# A nanobody against PezA, variant by variant

The target was PezA, the antitoxin of a pneumococcal toxin–antitoxin pair. The binding site spanned helices and loops, with a nonpolar patch among many charged side chains.

Target sequence: MTQGERVREVRKALGLTLEKFGDKIGMKKNSVSQIENGKNNVTDANIKAICREFNVDYIWLTTGDGEMFVDSDDDFIEKIDRIMAGESDIRKNAIKALVNASTEDIEALERLIDLYLQAKNEKD

Starting nanobody: QLQLVESGGGLVQAGGSLRLSCTASGSTKKMGWFRQGPGKEREFVAYIIVSSGKTYYADSVKGRFTISRDNAKNTLYLQMNSLKSEDTAVYYCAAQRRPRSGDLVWGKGTRVTVSS

Backbone model:
């Protein structure tokens, strides 16, 4: 499978038209079609945009090995890193609270969530 | 700047074994090995996802090579068993600092020669 064919597999997996896919990475519909069909190379700029915008694994995109999408745990950790580097005190404090919470605290939170959901679901 | 330093290359007879090492100067999210044989393009060998420990191998090395990592030493290993002449190459360590990176950081490479 070529790199262009893998780009098409990404677009198909996301359920996007050529136009919608191109819009997200700054490419026109015809340009997306040309890289998918092998008429044009997948450039380094294309690869960077696809990986960043669609959560695509660089190794898979360039070699075909591994998984198409970045592992959800790895992506989540990067989002946490961004929050901790940012300026939102509310988000930072929420993360710190969860990290420092005991197992008992987390289980209590789960119990409260379950009670809420039970009350909600008993309504018609 | 993330830096990658490989070691462990050398001359080995066919059927033999060799272990490559790569030490990273900083945090990484994925690490792997590529190789470039004489007159060939650089090709994928194996990689590991640091957080989960998941591993992936090129078909040509499955069952013979094992990738692993020592998190405490920030060091990547490639155990190469049942070596063949076609495994002769310069082996490059590669890494990504972030999960959605669109490129790789490369080491300088270590030479492996498999003699018959």
């Amino acid at each position: 499978m070529t790199q262009g064919e893998r780009v098409r597999e990404v677009r198909k997996a996301l359920g996007l038209t050529l136009e919608k896919f191109g819009d997200k990475i700054g490419m026109k519909k015809n340009s997306v079609s040309q890289i998918e069909n092998g008429k044009n190379n997948v450039t380094d700029a294309n690869i960077k945009a696809i990986c960043r915008e669609f959560n695509v694994d660089y190794i898979w995109l360039t070699t075909g090995d591994g998984e198409m999408f970045v592992d959800s745990d790895d992506d989540f950790i990067e989002k946490i890193d961004r929050i901790m580097a940012g300026e939102s005190d509310i988000r930072k404090n929420a993360i710190k609270a969860l990290v420092n919470a005991s197992t008992e605290d987390i289980e209590a939170l789960e119990r409260l969530i379950d009670l809420y959901l039970q009350a909600k679901n008993e309504k018609d | 700047q993330l830096q990658l330093v490989e070691s462990g290359g050398g001359l080995v007879q066919a059927g033999g074994s060799l272990r490559l090492s790569c030490t990273a100067s900083g945090s990484t999210k994925k690490m792997g090995w590529f190789r470039q044989g004489p007159g060939k393009e650089r090709e994928f060998v194996a990689y590991i996802i640091v957080s989960s420990g998941k591993t992936y191998y090129a078909d040509s090395v499955k069952g013979r090579f094992t990738i692993s990592r020592d998190n405490a030493k920030n060091t990547l290993y490639l155990q190469m068993n049942s070596l063949k002449s076609e495994d002769t190459a310069v082996y490059y360590c590669a890494a990504q600092r972030r999960p959605r990176s669109g490129d790789l950081v490369w080491g300088k490479g270590t030479r492996v020669t498999v003699s018959s």

All structures and binding effects described here were computed, not measured.

In the starting model, binder F34, F44, Y47 and L104 covered the patch formed by target Y58, I59 and T63. Binder K30, R98 and R100 formed salt bridges with target D57, E78 and D75, respectively, while binder D103 paired with target K48. All mutations were in the binder, and each variant was built on, and compared with, the best design so far.

## 1. I49D/R100S/G102L

Besides its salt bridge, binder R100 hydrogen-bonded to target N55 and the R52 backbone. Binder I49 grazed target D74, and G102 lay beside target I47, K48, C51 and Y58. The variant scored far below the start. No reliable pose emerged, though losing the arginine's polar network was a plausible cause.

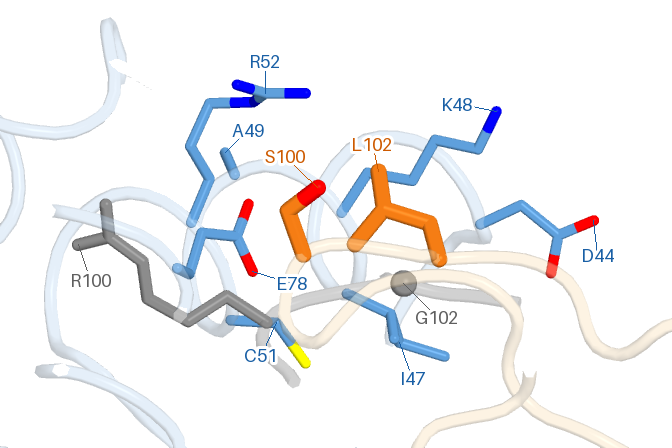
R100S and G102L, overlaid on the earlier pose near target K48, C51 and R52, with old side chains gray, new ones orange and target residues blue. These views use one predicted model apiece and draw its polar contacts as dashes; the text counts only contacts that most of the models share.

## 2. S101D

Binder S101 only brushed target C51 and Y58. Predicted binding improved, and S101D was carried forward. The aspartate made the same faint contacts, while binder R100 now rested against target R52. A negative charge may have suited the region around target K48 and R52, although it formed no salt bridge.

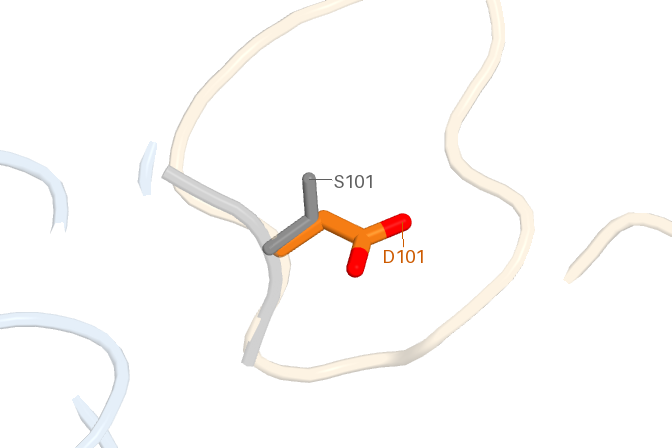
S101D, with no target residue near enough to be drawn.

## 3. K30N

Binder K30 formed a salt bridge with target D57. With asparagine there, predicted affinity was far lower, and the complex could not be modelled with confidence. A short, neutral amide cannot replace an ion pair, so this single mutation suggested that the bridge was an anchor.

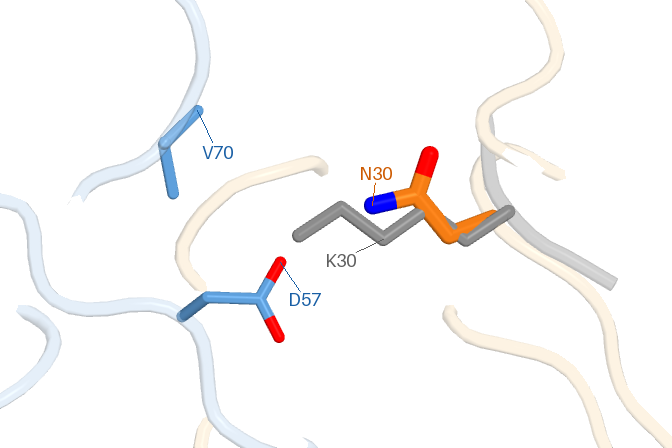
K30N beside target D57 and V70.

## 4. K29V/R100V/D103W

Binder K29 skimmed target I77, R100 engaged target R52, N55 and D75, and D103 paired with target K48. This variant was far inferior by the score. Its placement was uncertain; exchanging two salt-bridging residues for nonpolar ones probably contributed to the drop.

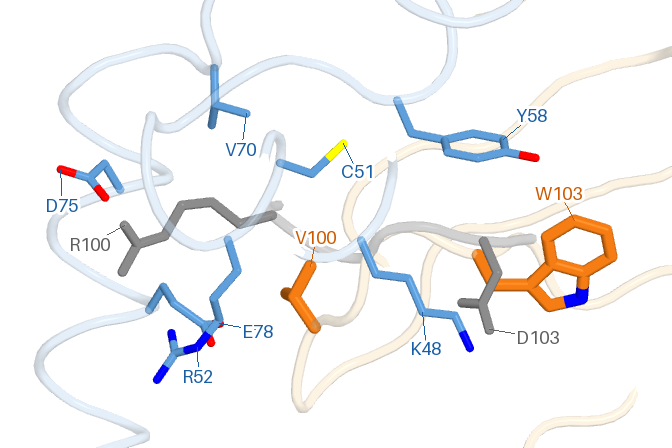
R100V and D103W, overlaid on the earlier pose near target K48, R52 and D75.

## 5. Y47M/R100L/L104P

Binder Y47 lay against target I59 and L104 against target Y58, while R100 held its polar network. Predicted binding was greatly reduced, and no dependable pose remained. Leucine lacks arginine's charge and proline restricts the backbone, but the three effects could not be separated.

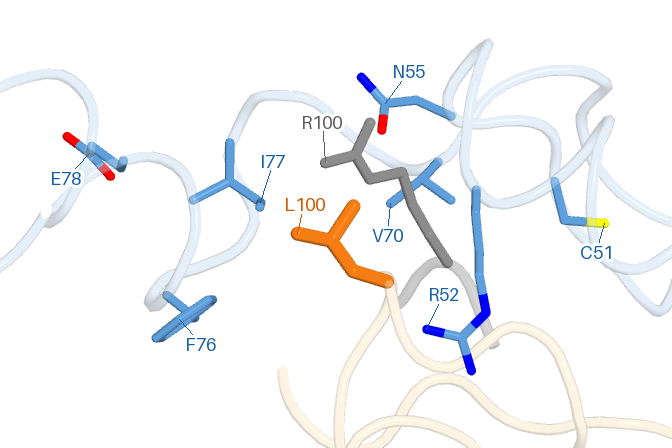
R100L near target R52, N55 and V70.

## 6. K29Y

Binder K29 made only marginal contact with target I77. The tyrosine variant scored above the best design so far, so K29Y joined S101D. The new ring settled against target D74, probably offering a broader, more rigid contact surface than the flexible lysine.

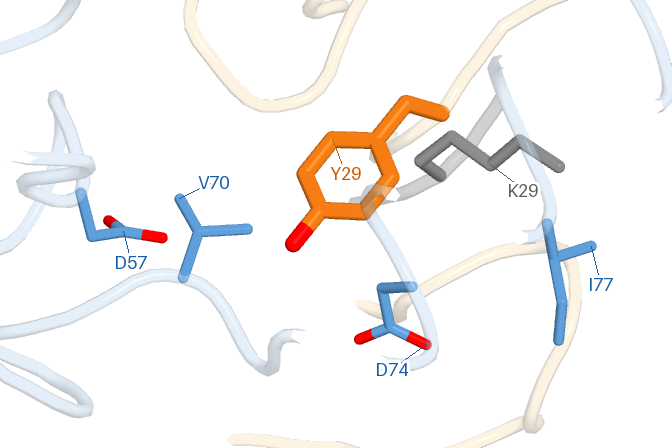
K29Y near target D74 and I77.

## 7. Y47F

Binder Y47 leaned on target I59, and this mutation removed only its hydroxyl. Predicted affinity was lower. Phenylalanine kept the contact, and binder F34 and L104 gained packing against target T63 and I59, respectively. The hydroxyl appeared to matter, but the contacts did not show why.

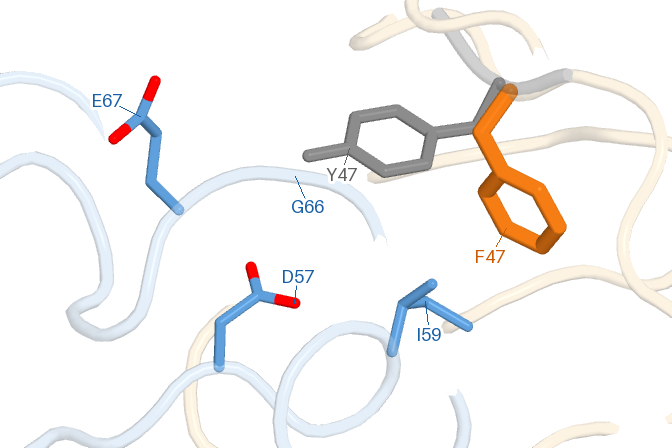
Y47F near target D57, I59 and G66.

## 8. Y29E

The ring of binder Y29 rested on target D74. Glutamate was inferior by the score. It hardly reached that aspartate, and a new salt bridge between binder R100 and target E78 did not compensate. Lost packing and repulsion between acids were likely reasons.

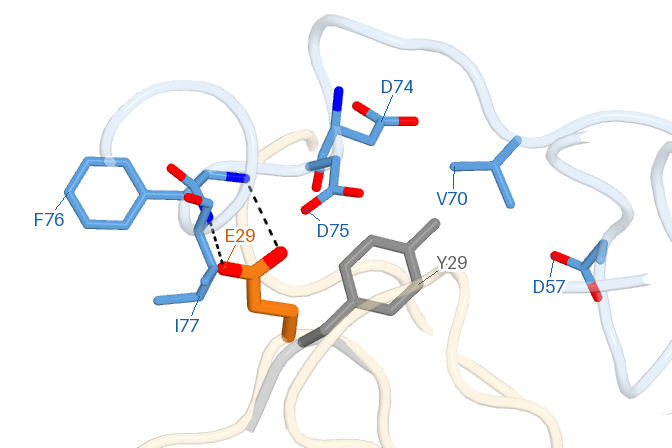
Y29E near target D74, D75 and I77.

## 9. G102M

Binder G102 sat lightly against target I47, K48, C51 and Y58. Methionine reduced predicted binding. It packed against the last three, and some contacts formed elsewhere, but binder F44, P99 and D103 lost packing with target I59, V70 and K48, respectively. The added bulk may have shifted the wider interface.

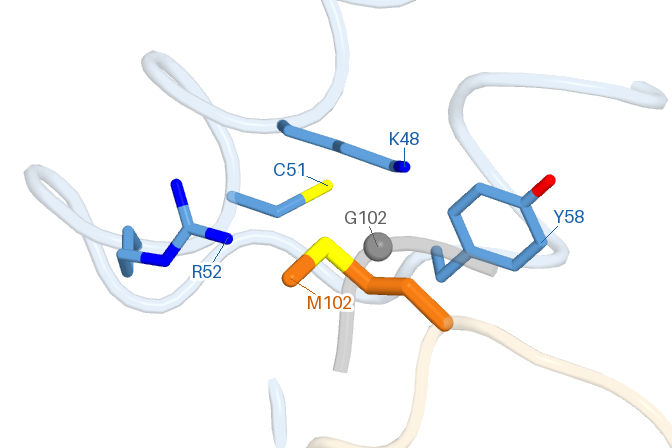
G102M among target K48, C51, R52 and Y58.

## 10. Y47L/I49K/R100F

Binder Y47 contacted target I59, I49 grazed target D74, and R100 bonded with target R52, N55 and D75. The combination scored far below the best design so far. Leucine still met target I59, lysine bridged to target D71 and D74, and phenylalanine lay against target N55, V70, D75 and E78. These gains may not have offset losing the arginine's polar bonds and the tyrosine's hydroxyl.

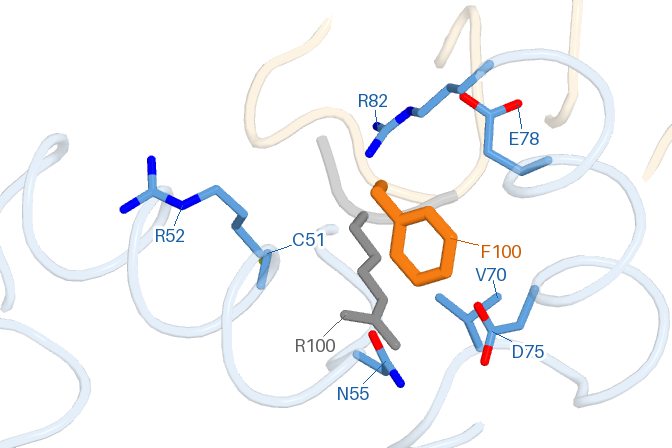
R100F among target N55, V70, D75 and E78.

## 11. S51G/Y56F/G102D

Binder S51 brushed target D74, Y56 touched target G66 and hydrogen-bonded to target E67, and G102 lay close to target K48. Predicted affinity was lower. Glycine made no lasting contact, and phenylalanine packed without the hydrogen bond. Binder D102 formed a salt bridge with target K48 while D103 lost its own, suggesting that the two acids competed for one partner.

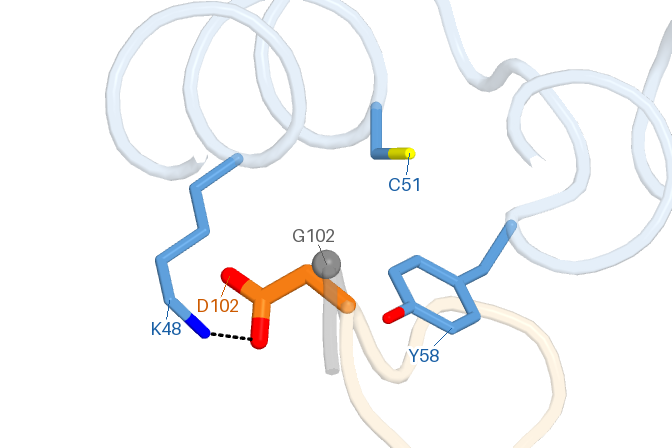
G102D beside target K48, C51 and Y58.

## 12. K54Y/Y56L/G102Q

Binder K54 had no stable partner, Y56 met target G66 and E67, and G102 skimmed the helix bearing target K48. By the score, the variant was far inferior. Without a trustworthy pose the cause stayed open, although crowding at binder position 102 would fit the G102M result.

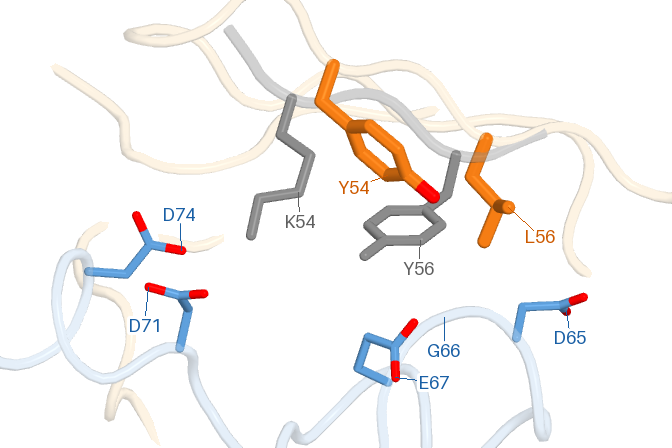
Y56L and K54Y near target G66, E67 and D71.

## 13. K30R/I49V/S51R

Binder K30 paired with target D57, while I49 and S51 both grazed target D74. Predicted affinity was higher, and all three mutations were carried forward. Binder R30 kept the salt bridge and added packing against target I59. Binder R51 lay along target I77 and bridged to target D81, whereas V49 remained peripheral. The arginines' reach and charge plausibly suited this acidic surface, but no mutation was tested alone.

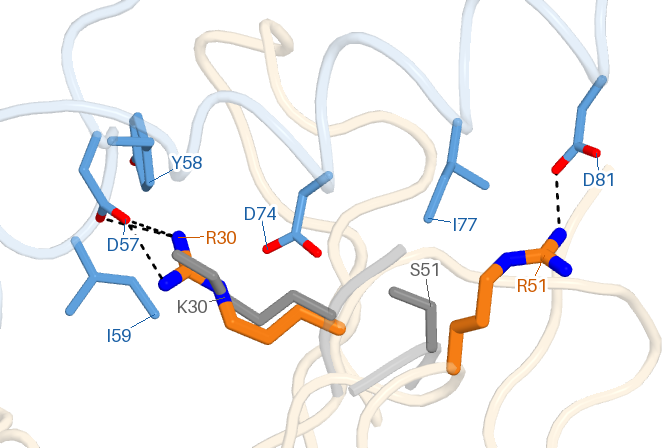
K30R and S51R with target D57, I59, I77 and D81.

## 14. L104V

Binder L104 packed against target Y58. The valine variant scored below the best design so far. The contact persisted and so offered no clear explanation; the shorter side chain may have fitted the ring less closely.

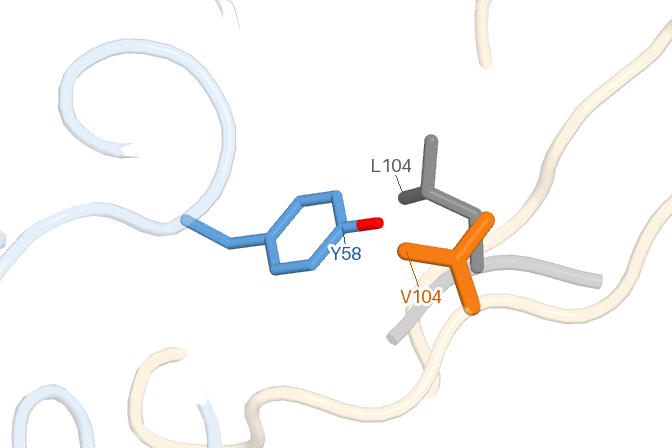
L104V beside target Y58.

## 15. Y29A/Y47V/D103E

Binder Y29 now both packed against and hydrogen-bonded to target D74, Y47 touched target I59, and D103 paired with target K48. Predicted binding was sharply reduced. Valine and glutamate kept their partners, but alanine lost contact. Binder R30 also left target I59, and binder Y56 lost a hydrogen bond. Removing both rings probably loosened the interface, though each mutation's share was unknown.

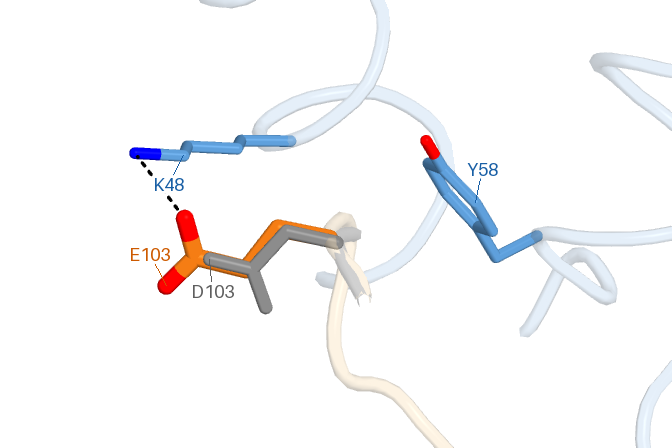
D103E near target K48 and Y58.

## 16. Y56N

Binder Y56 lay over target D65 and G66, hydrogen-bonding to the latter's backbone. Predicted binding was essentially unchanged, and tyrosine was retained. Asparagine scarcely touched either residue, suggesting that these contacts contributed little.

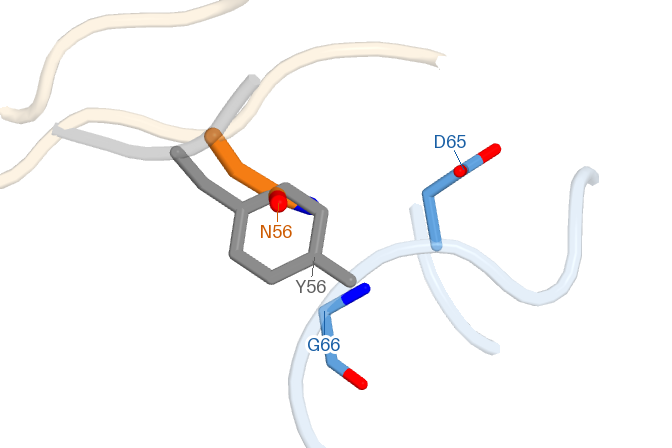
Y56N beside target D65 and G66.

## 17. Y56F

This mutation removed the hydroxyl from binder Y56, which rested on target D65 and G66. The variant scored about level with the best design so far and was not kept. Phenylalanine preserved the packing without the hydrogen bond, again implying a tolerant position.

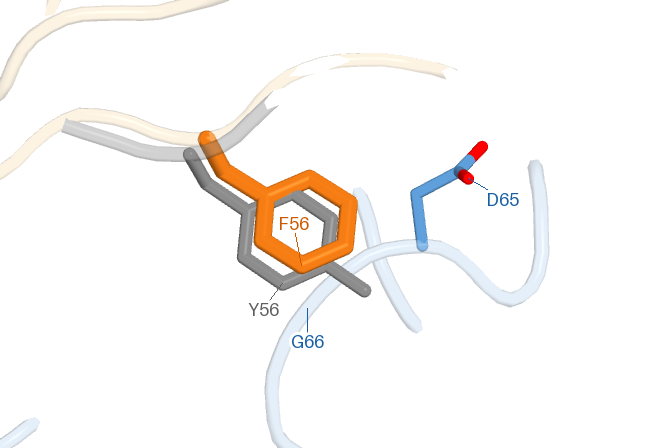
Y56F beside target D65 and G66.

## What the predictions favored

The best design overall carried K29Y/K30R/I49V/S51R/S101D. It scored far above the start, and its interface was modelled with confidence.

Final nanobody: QLQLVESGGGLVQAGGSLRLSCTASGSTYRMGWFRQGPGKEREFVAYIVVRSGKTYYADSVKGRFTISRDNAKNTLYLQMNSLKSEDTAVYYCAAQRRPRDGDLVWGKGTRVTVSS

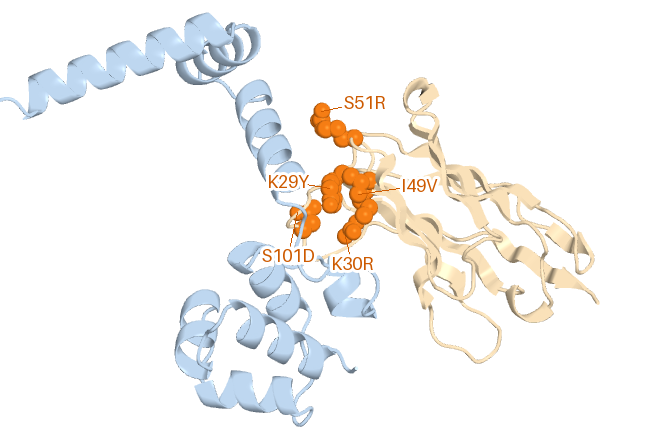
The final complex, with the target pale blue, the binder pale orange and side chains that differ from the start as orange spheres.

The predictions favored long, positively charged side chains facing the target's acids. Binder position 30 called for lysine or arginine opposite target D57, and arginine at 51 reached target D81. Arginine at 100 linked target R52, N55 and D75; every variant lacking it scored far lower, though each carried other mutations. Near target K48 the preferred charge reversed, with binder D103 supplying the salt bridge and aspartate favored at 101.

For packing, the models preferred tyrosine at binder position 29 against target D74, tyrosine at 47 against target I59, and leucine at 104 against target Y58. Binder F44, never varied, covered target I59, T63 and D65. Binder position 56 accepted asparagine or phenylalanine.

The predictions argued against asparagine at binder position 30, glutamate at 29, trimming the side chains at 47 or 104, and replacing the glycine at 102. Added contacts did not guarantee higher predicted affinity, especially when they displaced existing ones.